# Swap by swap: a minibinder against an anti-sigma factor antagonist

The target was an anti-sigma factor antagonist from Streptosporangiaceae, possibly a single domain of it.

Target sequence: MLEKTPLRTEVQSTAEGTVRLVLTGDLDYDTAAELFTLAQELFSADLRLLELDLSGLDFVDSSGVAALINVYNTARARNSAMRIIALTPYLRHLFKVTALDQVFELPPA

Starting minibinder: SSSSSSEDSKERIRDMLRLQAEIFDDLLELFEMIENGDDDPERRRRIKERILEKFDELMRRFPDKQEYFSVFEQLIEKLQ

Modelled complex:
Amino acid sequence: MLEKTPLRTEVQSTAEGTVRLVLTGDLDYDTAAELFTLAQELFSADLRLLELDLSGLDFVDSSGVAALINVYNTARARNSAMRIIALTPYLRHLFKVTALDQVFELPPA
Amino acid sequence: SSSSSSEDSKERIRDMLRLQAEIFDDLLELFEMIENGDDDPERRRRIKERILEKFDELMRRFPDKQEYFSVFEQLIEKLQ
């Protein structure tokens, strides 16, 4: 039996103007808009830095990547920043193959 | 205008993300072909044409969000 893991989002205030968003489960067709909408809400509240912990993601498809790209662009539009503070090896490889490692701030390997 | 609520429509956001996902899928296929050394220039050209057509559609359907598409522009430029 296959059980689909939903997306869980945990918001942590780590410093003034900084929020850490911890993602676990699946970031895909069904959940990507949820991430996008949450990020829009966070940045509307004078956020300067959004830290993303992606190490708990079990699955990411192209919709999930599109959402991450839009979160990045939302931050830039607000003169703010998005930083990925942790990610899985498979996501790091995906970003390297697609040159997104040149766009996103990735933590040291 | 009918788009006075720039990014608030749920259906509009989902449509934008779906089209961006299609573009990313095509980009991934093309980057993987390049990384693997696949020598099929006709297939590479067809995928690139499909990417450009979808990106034109993205720009046309979401003219109020063009400043947000710079990452796709950067990725497409790397295919030139």

Every structure and outcome below was predicted by computation, and none was measured.

## Round 1: Ser70Asn

Ser70, on the binder's helix 3, only grazed target Asn73. With Ser70Asn applied, binding was predicted to weaken, so the starting design remained the parent, the best design so far and the base for the next swap. The asparagine brushed target Arg76 instead, a marginal change that did not explain the loss.

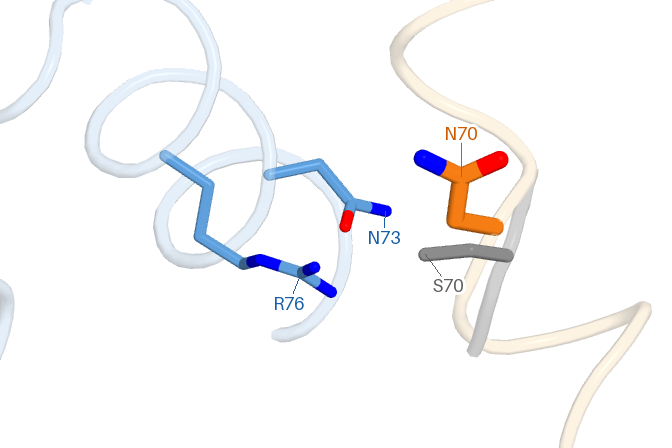
Ser70Asn near target Asn73 and Arg76, with the old side chain gray, the new one orange and target residues blue. Each close-up shows one of several predicted models, with close polar atoms joined by dashes; the description keeps to bonds found in a majority of the models.

## Round 2: Leu19Val and Phe72Tyr

Binder Leu19, on helix 1, had no lasting contact with the target, while Phe72, on helix 3, rested against target Ile69. Relative to the parent, the pair weakened the predicted association and was dropped. Contacts at both positions stayed the same. Valine's poorer fit to helices or the cost of burying tyrosine's hydroxyl could have been responsible.

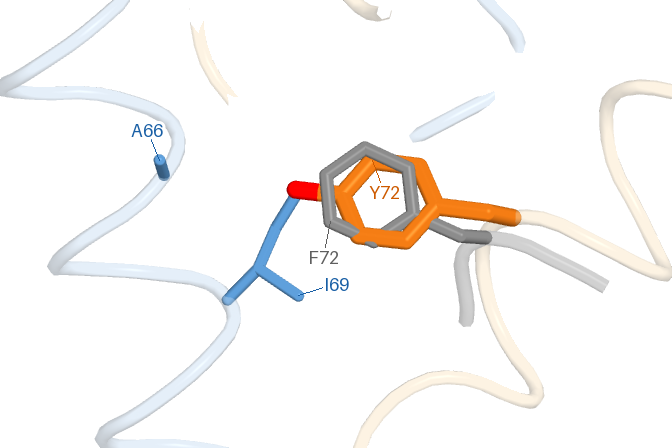
Phe72Tyr beside target Ala66 and Ile69.

## Round 3: Lys78Tyr

Lys78, near the end of helix 3, lay against target Ala99 and hydrogen-bonded to target Gln102. According to the model, Lys78Tyr decreased binding sharply, and the parent stood. Tyrosine kept both interactions and even packed against Gln102, so the contacts did not account for the result. Lysine's charge or flexibility may have mattered.

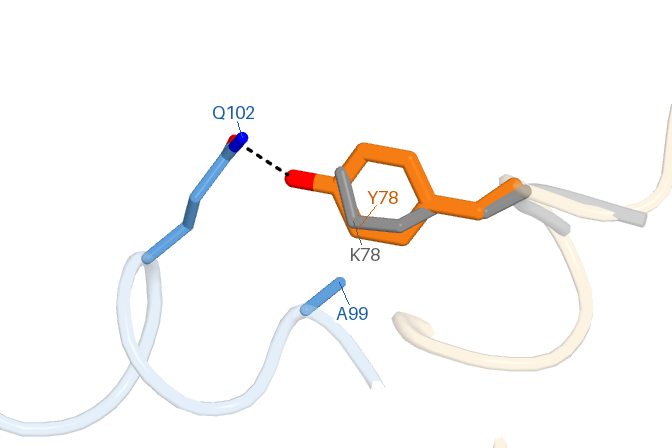
Lys78Tyr with target Ala99 and Gln102.

## Round 4: Leu17Val and Val71Tyr

Leu17, on helix 1, nestled among target Ala32, Ala33, Ala66 and Ala67. Val71, on helix 3, met target Ile69, Tyr72 and Val103. Under these swaps, the predicted interface became neither clearly stronger nor weaker, and the parent was kept.

The shorter Val17 left the alanines for target Ser63. Tyr71 leaned on target Ile69 and Leu100 and hydrogen-bonded to the backbone of target Thr98. A gain at one site may have offset a loss at the other.

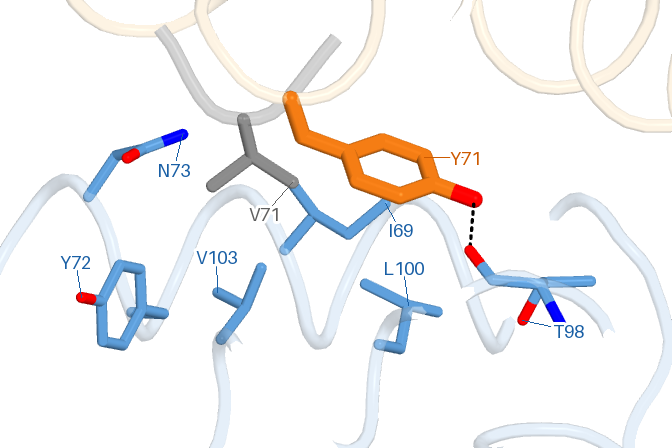
Val71Tyr among target Ile69, Tyr72, Thr98, Leu100 and Val103.

## Round 5: Lys78His

Binder Lys78, the partner of target Ala99 and Gln102, next became histidine. With this swap, binding was expected to weaken greatly, so lysine stayed. Histidine only skimmed Gln102, without the hydrogen bond. Like tyrosine, it is more rigid than lysine and mostly uncharged, which suggested that this position preferred a flexible, positive side chain.

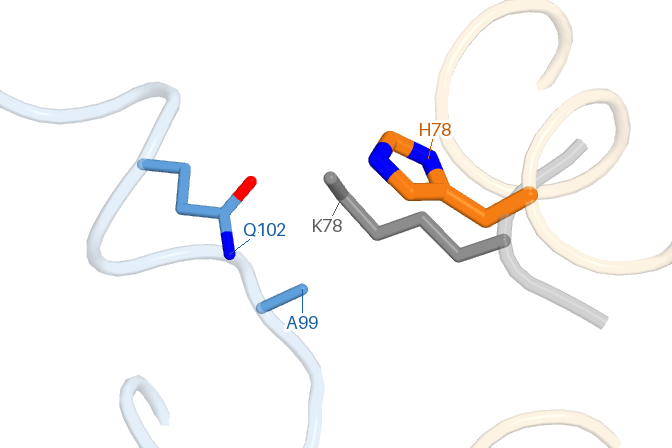
Lys78His beside target Ala99 and Gln102.

## Round 6: Ile13Pro

Ile13, early in helix 1, sat against target Phe36. Compared with the parent, Ile13Pro left the predicted association about the same and was not adopted. Proline hardly reached Phe36, so that contact probably contributed little. Proline usually disrupts helices but is easier to accommodate near their beginning, which may have helped here.

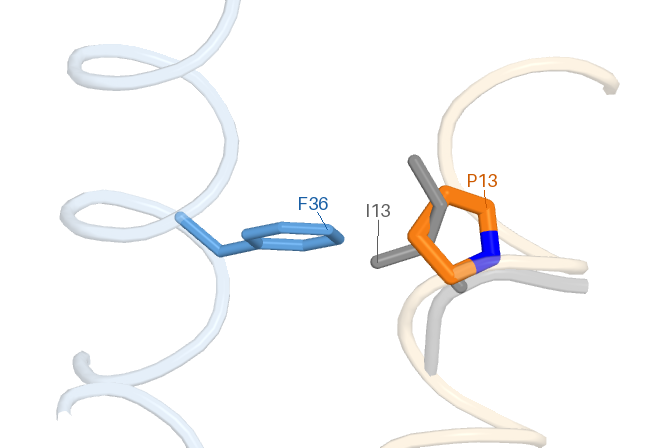
Ile13Pro next to target Phe36.

## Round 7: Phe31Asn and Glu35Phe

Further along helix 1, Phe31 covered target Val97 and Thr98, and Glu35 just reached that same valine. In the model, the two swaps decreased binding, and neither was kept. Asn31 held on to Val97 alone, while Phe35 found no stable partner. Losing a well-placed nonpolar ring was a plausible cause, although the swaps were not separated.

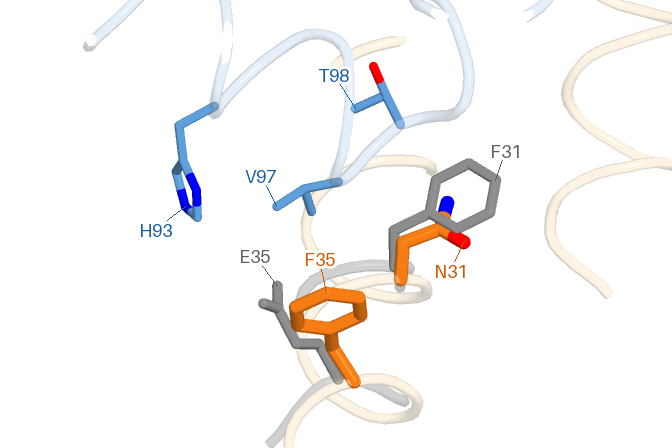
Phe31Asn and Glu35Phe near target His93, Val97 and Thr98.

## Round 8: Phe24Ser and Leu75Ser

Phe24, midway along helix 1, fitted among target Ser62, Val65, Thr98 and Leu100. Leu75, on helix 3, touched target Ala99 and Leu100. Under the two serine swaps, the predicted interface became far weaker, and the parent stood. The variant could not be placed reliably on the target. Small polar side chains probably hollowed out the hydrophobic center of the interface, though each swap's share was unknown.

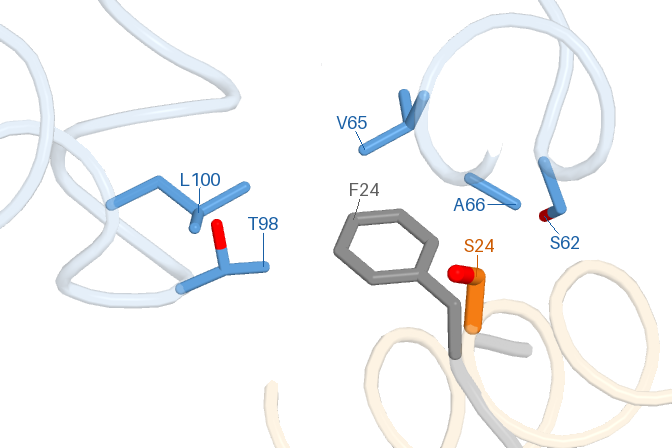
Phe24Ser, overlaid on the parent's pose, with target Ser62, Val65, Thr98 and Leu100.

## Round 9: Gln74Trp

Gln74, on helix 3, made only glancing contact with target Val103. When Gln74Trp was applied, binding was predicted to strengthen, and this design became the parent.

Tryptophan spread across target Ala99, Gln102 and Val103, and binder Phe31 also gained contact with Ala99. The broad indole ring probably buried a largely nonpolar patch that glutamine had left exposed.

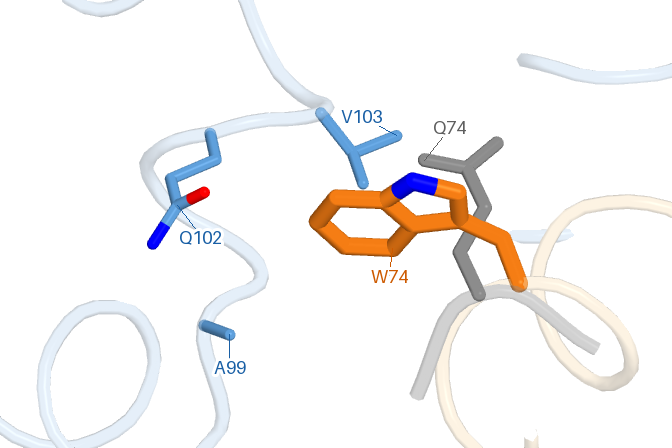
Gln74Trp against target Ala99, Gln102 and Val103.

## Round 10: Arg14Lys and Trp74Phe

Arg14, on helix 1, brushed target Asp30 and Ala33, while the new Trp74 covered target Ala99, Gln102 and Val103. Relative to the parent, these swaps scarcely altered the predicted association and were not carried forward.

Lys14 settled against Ala33, and Phe74 kept Gln102 and Val103 but not Ala99. Elsewhere, binder Met16 lost target Phe36, and binder Tyr68 lost target Ala77. A smaller aromatic ring seemed able to do much of tryptophan's job.

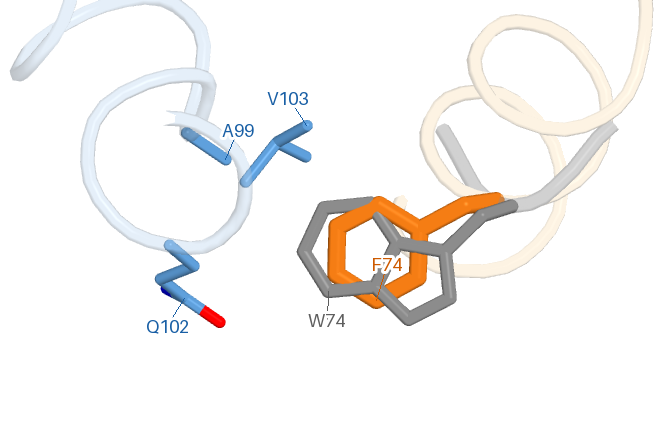
Trp74Phe with target Ala99, Gln102 and Val103.

## Round 11: Ser70Phe and Lys78Asn

In this parent's helix 3, Ser70 hydrogen-bonded to target Asn73, and Lys78 still engaged target Ala99 and Gln102. According to the model, the pair decreased binding, so it was set aside. Phe70 traded the hydrogen bond for packing against target Arg76, Asn78 made no consistent contact, and binder Phe31 lost Ala99. Earlier rounds made the missing lysine a likely cause, but either swap could have contributed.

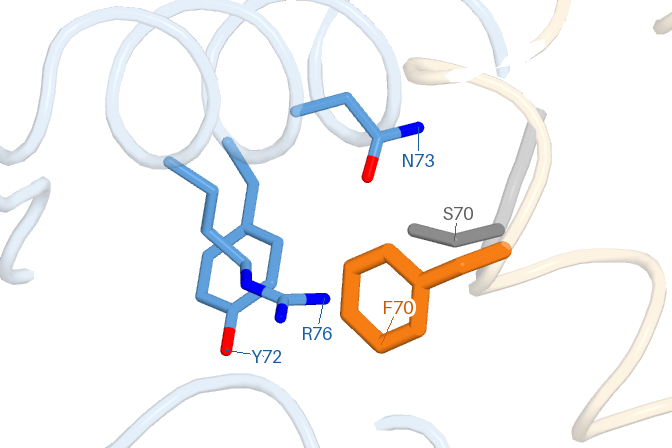
Ser70Phe near target Tyr72, Asn73 and Arg76.

## Round 12: Arg14Val

Binder Arg14, in faint contact with target Asp30 and Ala33, was now changed alone. Under Arg14Val, the computed interface became much weaker, and arginine stayed. Valine still grazed Ala33, and so small a contact change hardly explained the drop. Valine may have destabilized helix 1 or removed a longer-range attraction to the acidic Asp30. Both ideas fitted the apparent tolerance of lysine in round 10.

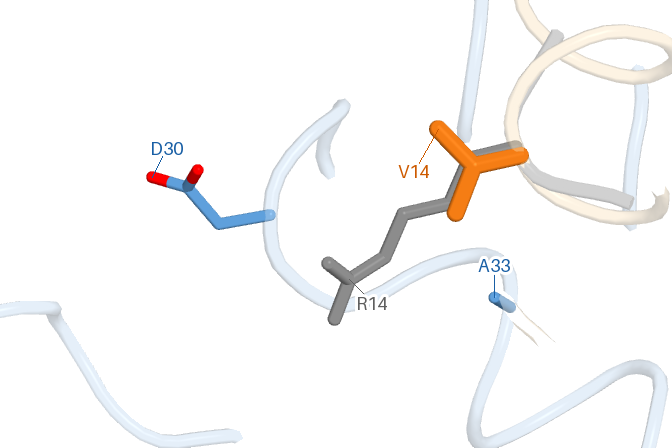
Arg14Val beside target Asp30 and Ala33.

## Round 13: Arg18Lys and Ala21Gly

On helix 1, Arg18 lay against Tyr29 in a target loop, and Ala21 against target Ser62 and Ser63. With both swaps applied, binding was predicted to strengthen, and they joined Trp74 in a new parent.

Lys18 kept the tyrosine contact, and Gly21 made a backbone hydrogen bond to Ser62. Binder Arg14 now also rested on Tyr29, while binder Tyr68 and Leu75 lost their packing against target Ala77 and Leu100, respectively. Removing alanine's methyl group may have let the helix approach more closely, but neither swap was tested alone.

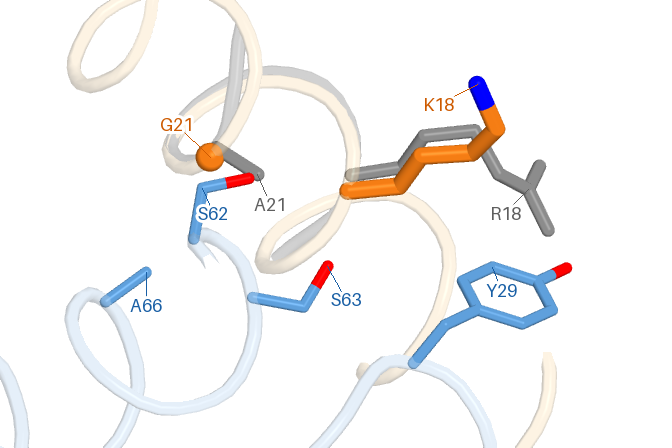
Ala21Gly and Arg18Lys with target Tyr29, Ser62, Ser63 and Ala66.

## Round 14: Val71Met

Val71, on helix 3, sat among target Ile69, Tyr72 and Val103. Against the new parent, Val71Met greatly weakened the predicted association and was discarded. Methionine touched the same residues, but binder Tyr68 shifted its packing from target Asn73 to Phe36, and binder Trp74 lost target Gln102. The longer side chain may have displaced its neighbors. Size alone was an incomplete explanation, since tyrosine had found a different arrangement alongside Leu17Val in round 4.

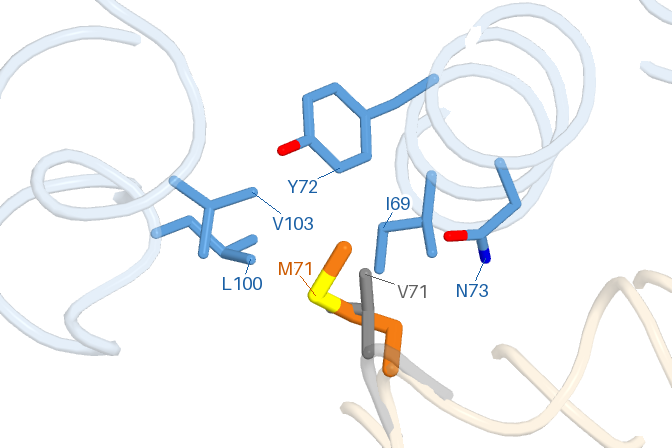
Val71Met among target Ile69, Tyr72, Asn73 and Val103.

## Round 15: Phe31Trp and Val71Ile

Binder Phe31 spanned target Val97, Thr98 and Ala99, and Val71 still met target Ile69, Tyr72 and Val103. In the model, enlarging both decreased binding, so the parent was retained. Ile71 preserved valine's contacts. Trp31 packed against Val97 and hydrogen-bonded to its backbone, but gave up Thr98 and Ala99. As in round 7, reduced coverage by position 31 may have been costly, though isoleucine could not be cleared.

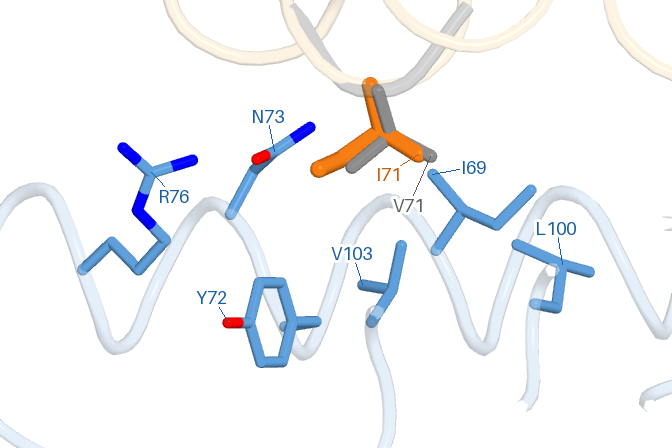
Val71Ile among target Ile69, Tyr72, Leu100 and Val103.

## Round 16: Phe69Tyr and Leu75Glu

On helix 3, Phe69 skimmed target Asn73, and Leu75 now lay loosely by target Thr98, Ala99 and Leu100. Under these swaps, the predicted interface became weaker, and both were dropped. The same light contacts persisted and offered no explanation. Glutamate may have been penalized for bringing a charge into mostly nonpolar surroundings.

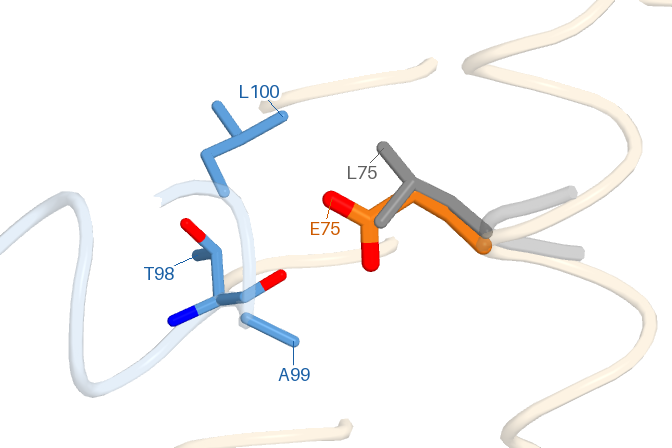
Leu75Glu near target Thr98, Ala99 and Leu100.

## Round 17: Tyr68Phe

Tyr68, on helix 3, touched target Asn73 and Thr74 and made a backbone hydrogen bond to that asparagine. With Tyr68Phe applied, binding was expected to remain about the same, and the parent stood. Phenylalanine kept the backbone bond while its ring moved to target Phe36 and Asn70. The hydroxyl therefore appeared dispensable.

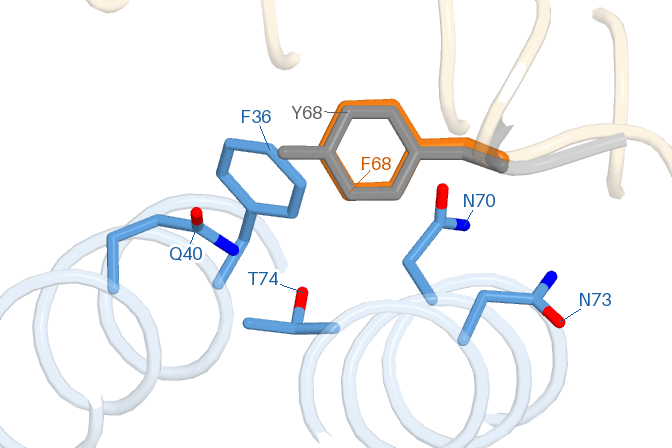
Tyr68Phe with target Phe36, Asn70, Asn73 and Thr74.

## Round 18: Leu17Ala and Phe24Asn

On helix 1, Leu17 filled the target's alanine patch, and Phe24 contacted target Ser62, Val65, Leu94, Thr98 and Leu100. Relative to the parent, the pair severely weakened the predicted association and was rejected. No dependable bound arrangement emerged. As in round 8, removing Phe24 together with a leucine probably stripped away too much hydrophobic surface.

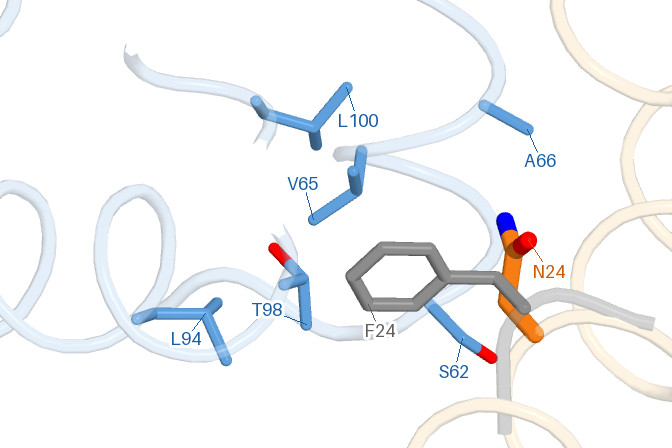
Phe24Asn, overlaid on the parent's pose, with target Ser62, Val65, Leu94, Thr98 and Leu100.

## Round 19: Arg14Lys and Phe72Tyr

Binder Arg14 rested on target Tyr29, and binder Phe72 on target Ile69. According to the model, these swaps decreased binding, leaving the parent in place. Both new residues kept those partners. Binder Gln20 gained target Ala66, and binder Tyr68 moved its packing from target Asn73 to Phe36 and Asn70. Phe72Tyr was the likelier cause, since it had also featured in round 2's decline, whereas Arg14Lys had belonged to a neutral pair.

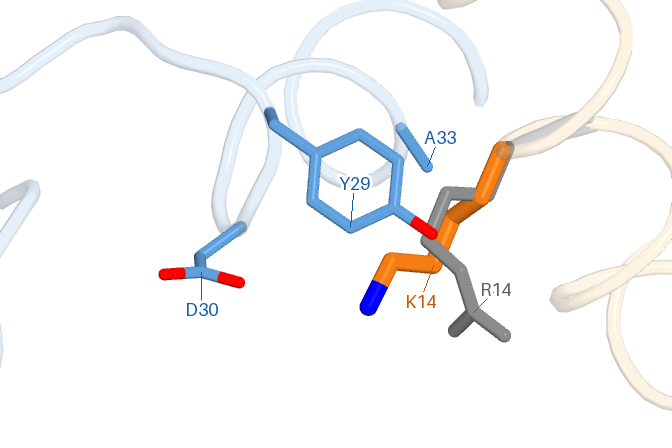
Arg14Lys near target Tyr29, Asp30 and Ala33.

## The final design

The best design came from round 13 and carried Arg18Lys, Ala21Gly and Gln74Trp. It was predicted to bind far better than the start, with a confidently modelled interface.

Final sequence: SSSSSSEDSKERIRDMLKLQGEIFDDLLELFEMIENGDDDPERRRRIKERILEKFDELMRRFPDKQEYFSVFEWLIEKLQ

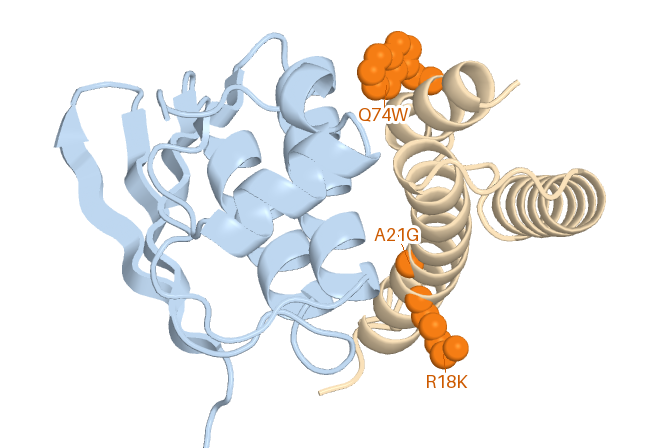
The final complex, with the target pale blue, the binder pale orange and the Arg18Lys, Ala21Gly and Gln74Trp sites as orange spheres.

## What this target wants from a binder

The predictions favored a hydrophobic stripe on binder helix 1: Leu17 on the target's alanine patch, Phe24 among target Val65, Leu94 and Leu100, and Leu28 and Phe31 around target Thr98. Beside it, binder Gln20 hydrogen-bonded to target Asn70, and binder Gly21 and Asp25 to target Ser62. Glycine at 21 was favored together with lysine at 18, and long, positive side chains at 14 and 18 lay against target Tyr29.

On helix 3, the predictions favored an aromatic ring at 74 over target Gln102 and Val103, with tryptophan giving the only gain traced to a single swap. They also favored keeping Ser70, Val71, Phe72, Leu75 and especially Lys78, while position 68 accepted tyrosine or phenylalanine.

The clearest things to avoid in the binder were valine at 14, methionine at 71, tyrosine or histidine at 78, and small polar replacements for Phe24 combined with the loss of Leu17 or Leu75. Paired swaps also cast doubt on replacing Phe31, adding a hydroxyl at 72 and placing a negative charge at 75. Several disfavored swaps kept or added contacts, so touching more of the target did not by itself improve predicted binding.